Scientist: The binder covers a largely helical surface of a putative F420-dependent enzyme from the Terrabacteria group, where arginines and lysines lie beside leucine and valine.

The target sequence is: MHHQAPLTETEMTFVRHQRVARLATSDAQGTPHAIPVCYAFDGQRFYTPLDEKPKSVSPTRLQRVRNIQARPEVALLIDQYEDDWSHLGYVQVHCHAELIDPGHEAHAHALKLLRVRYVQYRAMLLEQQPVIMLTPTRISAWGPALNNQSKGE

The starting minibinder, 79 residues long, is: NGPIIKFSNMTEKEQKALTRKLFNILDGQGKISPQSFVEDIVLMILDLMEDANVEVEPKEYTLVYETTQKLFKEWVAAQ

Folding the sequences together gives this model.
Amino acid sequence: MHHQAPLTETEMTFVRHQRVARLATSDAQGTPHAIPVCYAFDGQRFYTPLDEKPKSVSPTRLQRVRNIQARPEVALLIDQYEDDWSHLGYVQVHCHAELIDPGHEAHAHALKLLRVRYVQYRAMLLEQQPVIMLTPTRISAWGPALNNQSKGE
Amino acid sequence: NGPIIKFSNMTEKEQKALTRKLFNILDGQGKISPQSFVEDIVLMILDLMEDANVEVEPKEYTLVYETTQKLFKEWVAAQ
Repeated sequence: MHHQAPLTETEMTFVRHQRVARLATSDAQGTPHAIPVCYAFDGQRFYTPLDEKPKSVSPTRLQRVRNIQARPEVALLIDQYEDDWSHLGYVQVHCHAELIDPGHEAHAHALKLLRVRYVQYRAMLLEQQPVIMLTPTRISAWGPALNNQSKGE
Repeated sequence: NGPIIKFSNMTEKEQKALTRKLFNILDGQGKISPQSFVEDIVLMILDLMEDANVEVEPKEYTLVYETTQKLFKEWVAAQ
């Protein structure tokens, strides 16, 4: 299924259930780059922090930061794999990426969402780092797992 | 019962009463993903603390999350 934003309720349930996404960016020459990221979703936007290693890496030197600055159109892939293929599914979210600084109105909101989902972020100093804000534009979704995620338990 | 608005300062009975009330409110709205349900309740509790100008420290996030998750499992088992 392919459609324009926003995500459907089934897709929102699926992406909120998963724990890791793959963030795909490209450099100015179009060379692809993909890495695993932790993320939060508030129903409108996704957020992922710049947190490769505590206290050890300047965020502005990360390849994904350079790529977003050059080409802000990115993709966020969220999937579920199990050997029982009746549980397979994915949601791919095409996004406009923006680096938001601590002064941005959504910055504190993003950190709160991330700290709810990931215990590792609760004590980490993130307040002085930008956050990647991802605004969905188009969604591609597939799989039986999307139907199974609409019921809680 | 003065302005006891920090979750860690609430008794276990008070924590349970608050969390159960929020479970019922959220259940009435049709929220059904277990992980999303816990996350939304935790956010609601953190919002109540922030509205009362209580600083939310790392240990408070963990206490609220773990207490909510435990009580959610108990609430589900009782349905």

Colleague: All structures and binding effects here are inferred by computation, not observed. Each step is compared with the best design so far, initially that starting sequence.

Scientist: Take D40E. In the binder's second helix, D40 forms a salt bridge with target R16. What does a longer acid do?

Colleague: Predicted binding is reduced. E40 finds no lasting contact, and binder E39 also loses its bridge to R16. The charge is the same, so the extra methylene probably disturbs the local geometry.

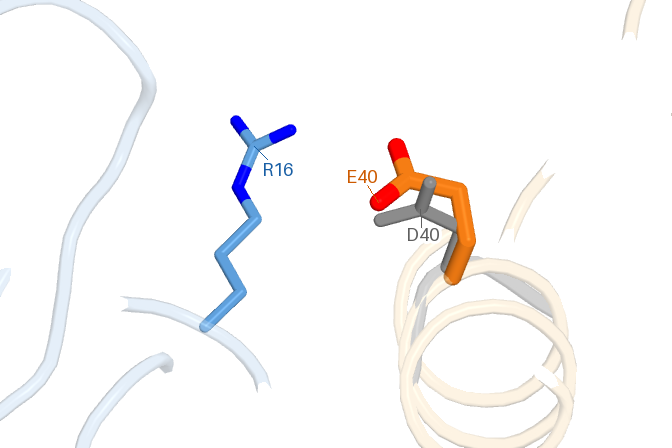
D40E near target R16, with the old side chain gray, the new one orange and target residues blue. In every panel, a dashed line is a polar contact in that particular model; the text goes by what most predictions agree on, which may be fewer bonds.

Scientist: What about I32Q/Y61D? Binder loop residue I32 touches target S150, while Y61, in the third helix, rests against target R115, V116 and R122.

Colleague: That design is far inferior by the score, with no reliable placement on the target. Losing the aromatic ring could remove important packing, though either mutation may be responsible.

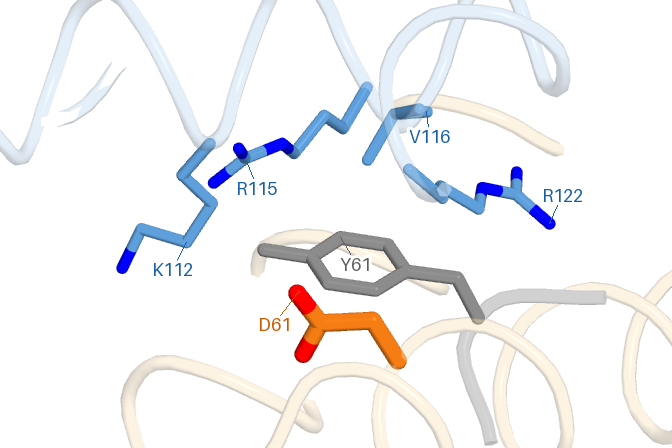
Y61D with target K112, R115, V116 and R122.

Scientist: And K31M/Y61R? It replaces the same tyrosine, along with a binder loop lysine that sits near the like charge of target R16.

Colleague: Predicted binding falls sharply, and the arrangement becomes uncertain. Arginine at 61 would face positive target side chains, which may outweigh any relief from removing K31, but the effects aren't separated.

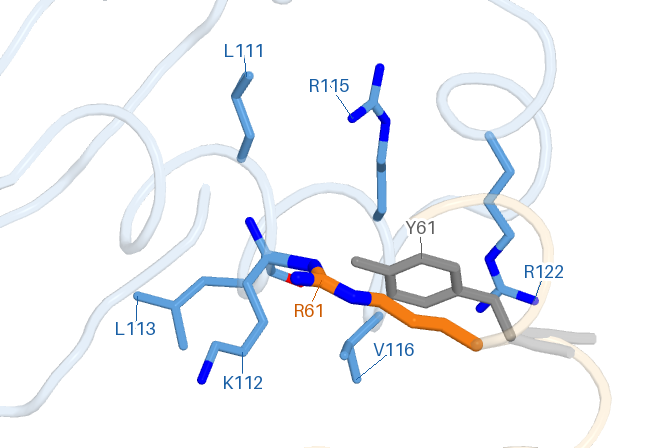
Y61R with target residues including K112, R115, V116 and R122.

Scientist: I32P/E39Y again changes the residue touching target S150. Binder E39, in the second helix, bridges to target R16 and R117 and lies against V116 and R117.

Colleague: By the score it is much inferior, and no dependable complex emerges. Tyrosine cannot supply the acid's charge, and proline restricts the loop's backbone. Either could matter.

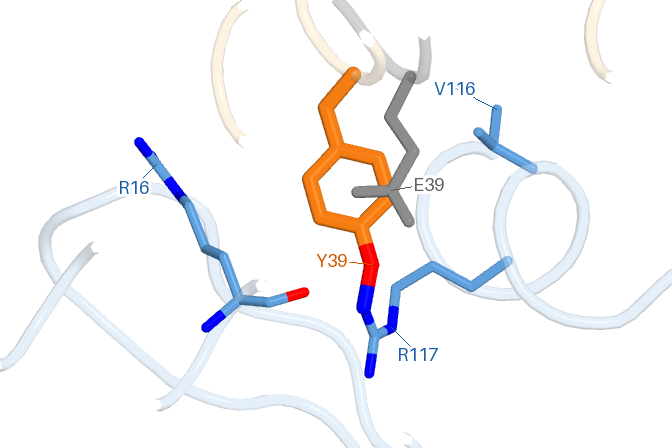
E39Y with target R16, V116 and R117.

Scientist: How does Q35I fare? This binder loop glutamine makes a hydrogen bond to the backbone of target R16.

Colleague: Predicted binding is essentially unchanged. Isoleucine settles against target H17, so nonpolar contact may compensate for the hydrogen bond. The starting design stays.

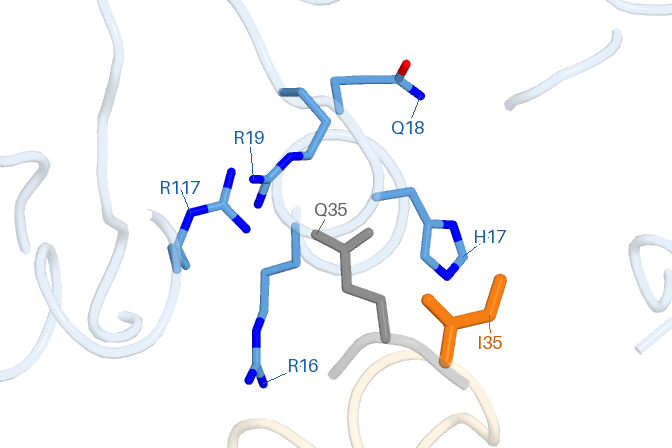
Q35I with target residues including R16 and H17.

Scientist: Y65V shrinks a tyrosine in the binder's third helix that leans on target V116 and R122. What follows?

Colleague: The two designs are about level by the score, so it isn't adopted. V65 touches only R122, and binder Q35 loses its backbone hydrogen bond. This ring seems dispensable.

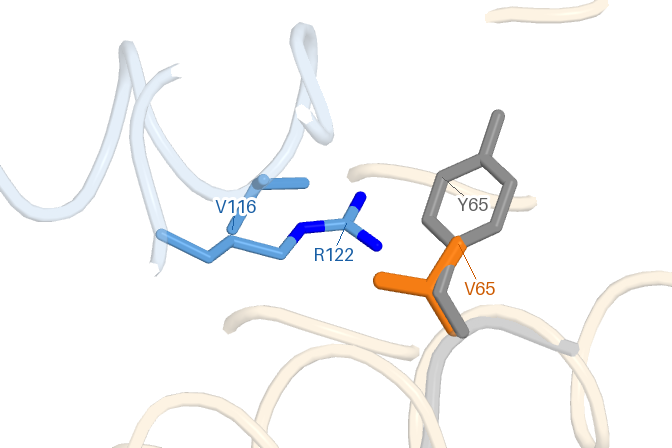
Y65V with target V116 and R122.

Scientist: Consider P34G/V42W. The binder's loop proline lies against target G152 and E153, and its second-helix valine against target V116.

Colleague: Predicted binding is greatly reduced, leaving no trustworthy model of the contacts. Tryptophan may be too bulky beside V116, or glycine may loosen the loop.

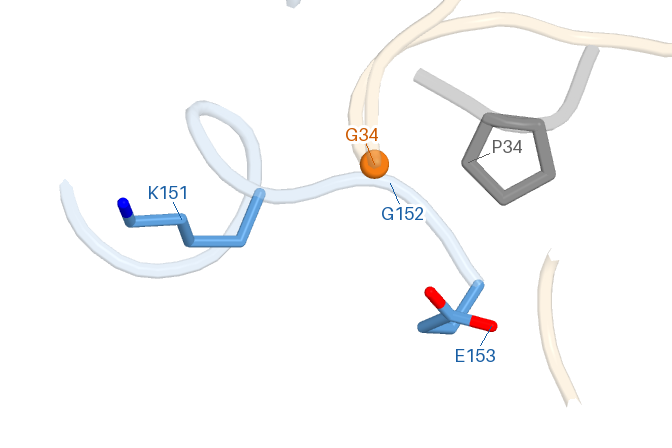
P34G laid onto the earlier design's pose, with target K151, G152 and E153.

Scientist: What does Y61K do alone, replacing the ring that meets target R115, V116 and R122?

Colleague: It is far inferior by the score, and the binder has no convincing position. This isolates 61 as a sensitive site. Aspartate, arginine and lysine there all accompany large setbacks, suggesting that lost aromatic packing matters whichever charge replaces it.

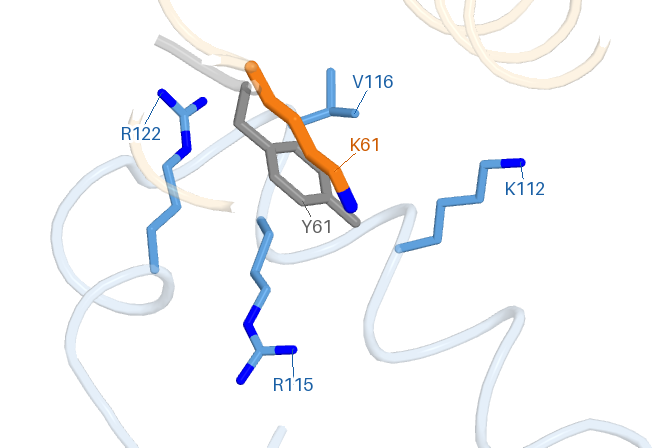
Y61K with target K112, R115, V116 and R122.

Scientist: V56A/V64I changes a binder loop residue and one in the third helix, neither in regular contact with the target. Any effect?

Colleague: Predicted binding holds about steady. Neither replacement engages the target, which probably explains it, and neither is carried forward.

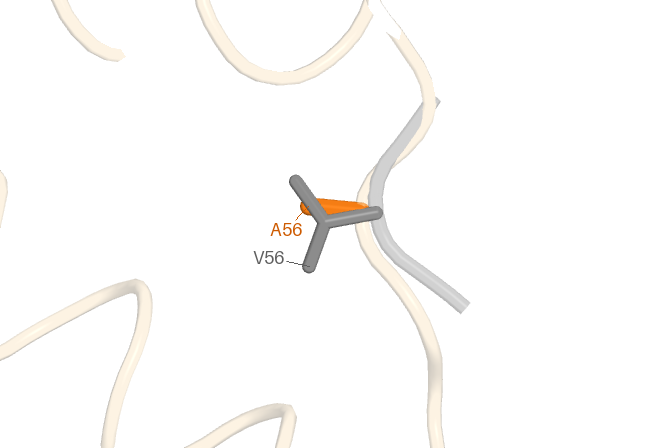
V56A, with no target residue close enough to draw.

Scientist: E39K/V76I reverses the charge that pairs with target R16 and R117, and alters a third-helix valine with no stable target contact. What happens?

Colleague: There is a steep drop in predicted binding, with no well-defined complex. Lysine facing two arginines is the likelier cause, although V76I isn't tested separately.

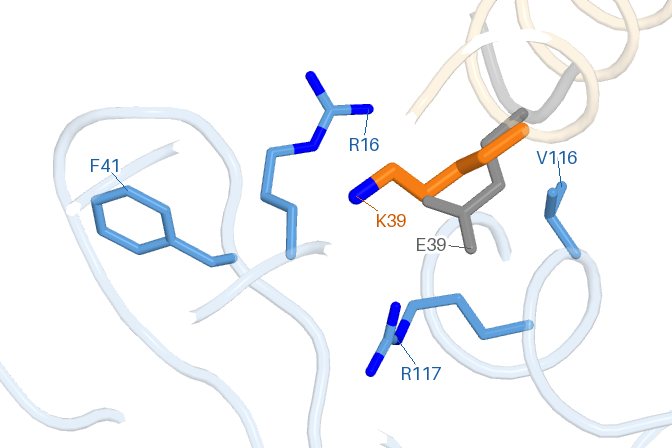
E39K laid onto the earlier design's pose, with target R16, F41, V116 and R117.

Scientist: Then S36T/L43V. In the binder's loop, S36 only grazes target R16, while L43, in the second helix, contacts target K112, L113 and V116.

Colleague: This one is superior by the score and becomes the best design so far. T36 rests against R16, V43 keeps only L113, and binder S33 gains a hydrogen bond to target H17. A smaller side chain at 43 may let the loop settle closer, or threonine's added methyl may help. Neither can take sole credit.

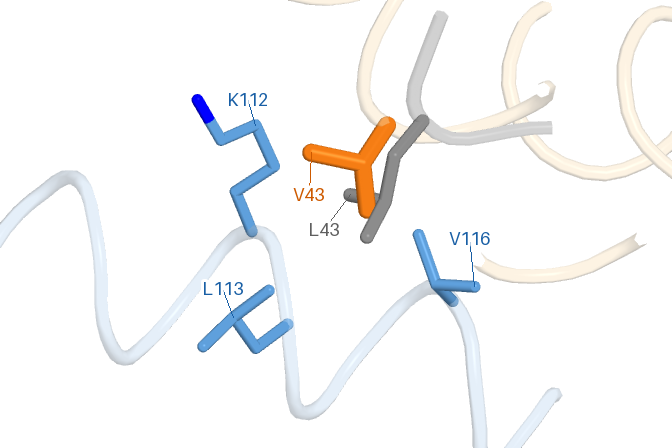
L43V with target K112, L113 and V116.

Scientist: With S36T/L43V in place, what does D40E do? The aspartate still bridges to target R16.

Colleague: Predicted binding is strongly reduced. E40 keeps the bridge this time, but binder S33 loses its hydrogen bond to target H17. In both backgrounds glutamate costs a neighbor a contact, so the shorter acid apparently fits its surroundings better.

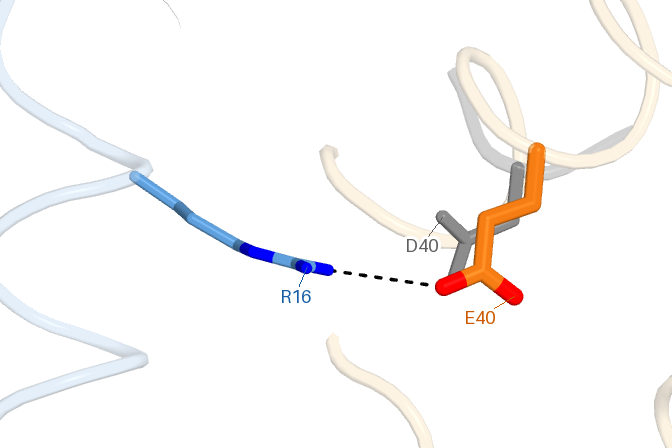
D40E beside target R16.

Scientist: How about F37L, at a binder loop phenylalanine with no consistent target contact?

Colleague: It is far superior by the score, making S36T/F37L/L43V the best design so far. The binder shifts, and L37 nestles against target R16 and H17. Binder V43 gains target V116, and binder P58 gains target R115. Meanwhile, binder S33 and Q35 let go of H17, and T36 leaves R16. Leucine's smaller, branched shape may fit where the ring could not, seating the helices better too.

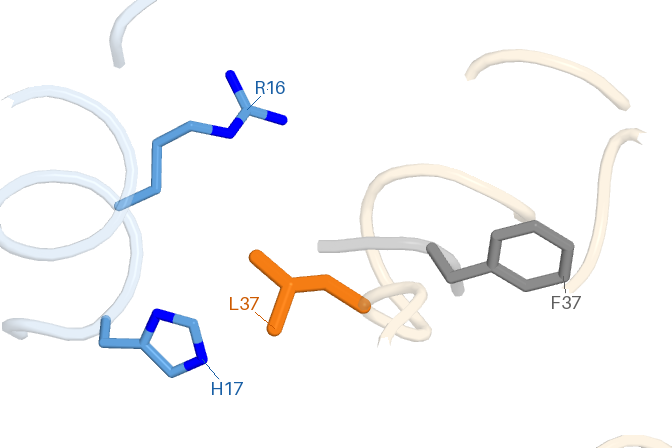
F37L with target R16 and H17.

Scientist: In that design, binder Q35 lies against target K151. What comes of Q35E?

Colleague: Predicted binding is much reduced. The binder shifts again, and E35 touches target H17 instead of pairing with the lysine. Binder T36 regains target R16, and binder E39 gains a bridge to R16 and contact with V116. But L37 loses H17, and P58 loses R115. The charge may favor a poorer seating despite the added contacts.

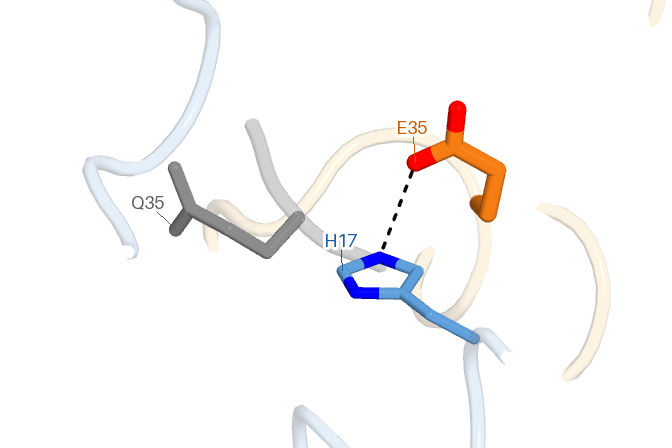
Q35E with target H17, the old binder laid onto the new pose.

Scientist: D40H/K59N replaces the acid paired with target R16 and a third-helix lysine that just brushes target R122. How does it compare?

Colleague: It is far inferior by the score, and its placement is unresolved. Histidine lacks the negative charge for that bridge, a plausible cause, though K59N may contribute.

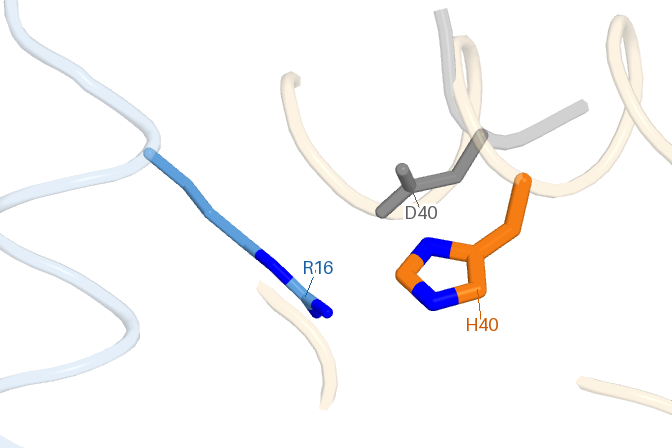
D40H beside target R16.

Scientist: And L46K/T62S? The binder's second-helix L46 rests on target K112, and its third-helix T62 makes a hydrogen bond to target R122.

Colleague: Predicted binding drops heavily, without a credible arrangement. Serine keeps a hydroxyl, whereas lysine brings a like charge toward K112. That makes L46K the stronger suspect, without isolating it.

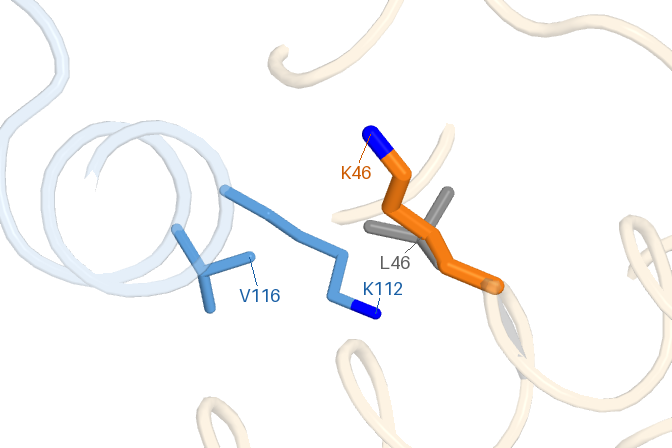
L46K laid onto the earlier design's pose, with target K112 and V116.

Scientist: What of D40E/V43N? Binder D40 pairs with target R16, and binder V43 sits against target L113 and V116.

Colleague: By the score it is greatly inferior, and the contacts can't be assigned reliably. A polar amide probably suits that hydrophobic patch poorly, but D40E is already unfavorable alone, so the share due to V43N is unclear.

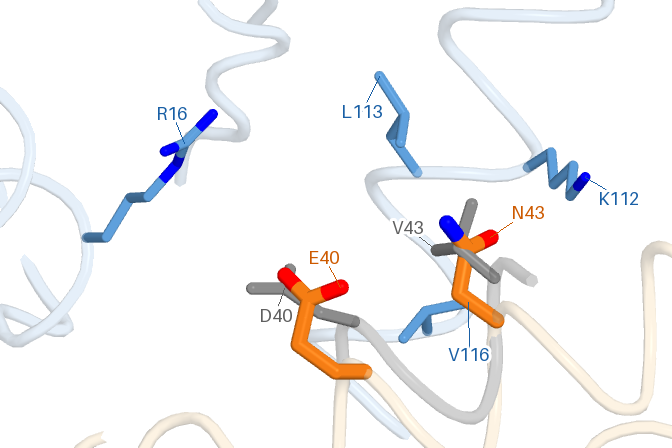
D40E/V43N with target R16, K112, L113 and V116.

Scientist: Which design is best overall?

Colleague: The one with S36T/F37L/L43V. It is far superior to the start by the score, and its interface is predicted with confidence.

Its sequence is: NGPIIKFSNMTEKEQKALTRKLFNILDGQGKISPQTLVEDIVVMILDLMEDANVEVEPKEYTLVYETTQKLFKEWVAAQ

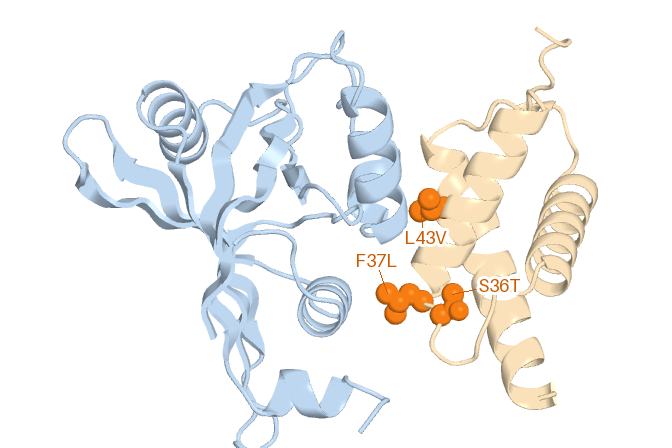
The final complex, with the target pale blue, the binder pale orange and side chains that differ from the start as orange spheres.

Scientist: So what does this target want from a binder?

Colleague: The predictions favor a nonpolar center bordered by acids. Binder V42 and V43 cover target V116, with V43 also meeting L113, and binder L46 lies along target K112. The aromatic Y61 spans target K112, R115, V116 and R122, while leucine at binder position 37 fits against target R16 and H17.

Around these, binder D40 pairs with target R16, E39 with R117, and D47 and E50 with K112, though the last two acids are never varied. Binder P58 and T62 add packing and a hydrogen bond at target R122, and Y65 tolerates valine in the starting design.

The predictions argue against a charged residue at binder position 61, and against glutamate at 40 or 35, so even this positive surface doesn't welcome every acid. On weaker evidence from paired mutations, they also disfavor lysine at 39 or 46, a bulky residue at 42 and a polar one at 43.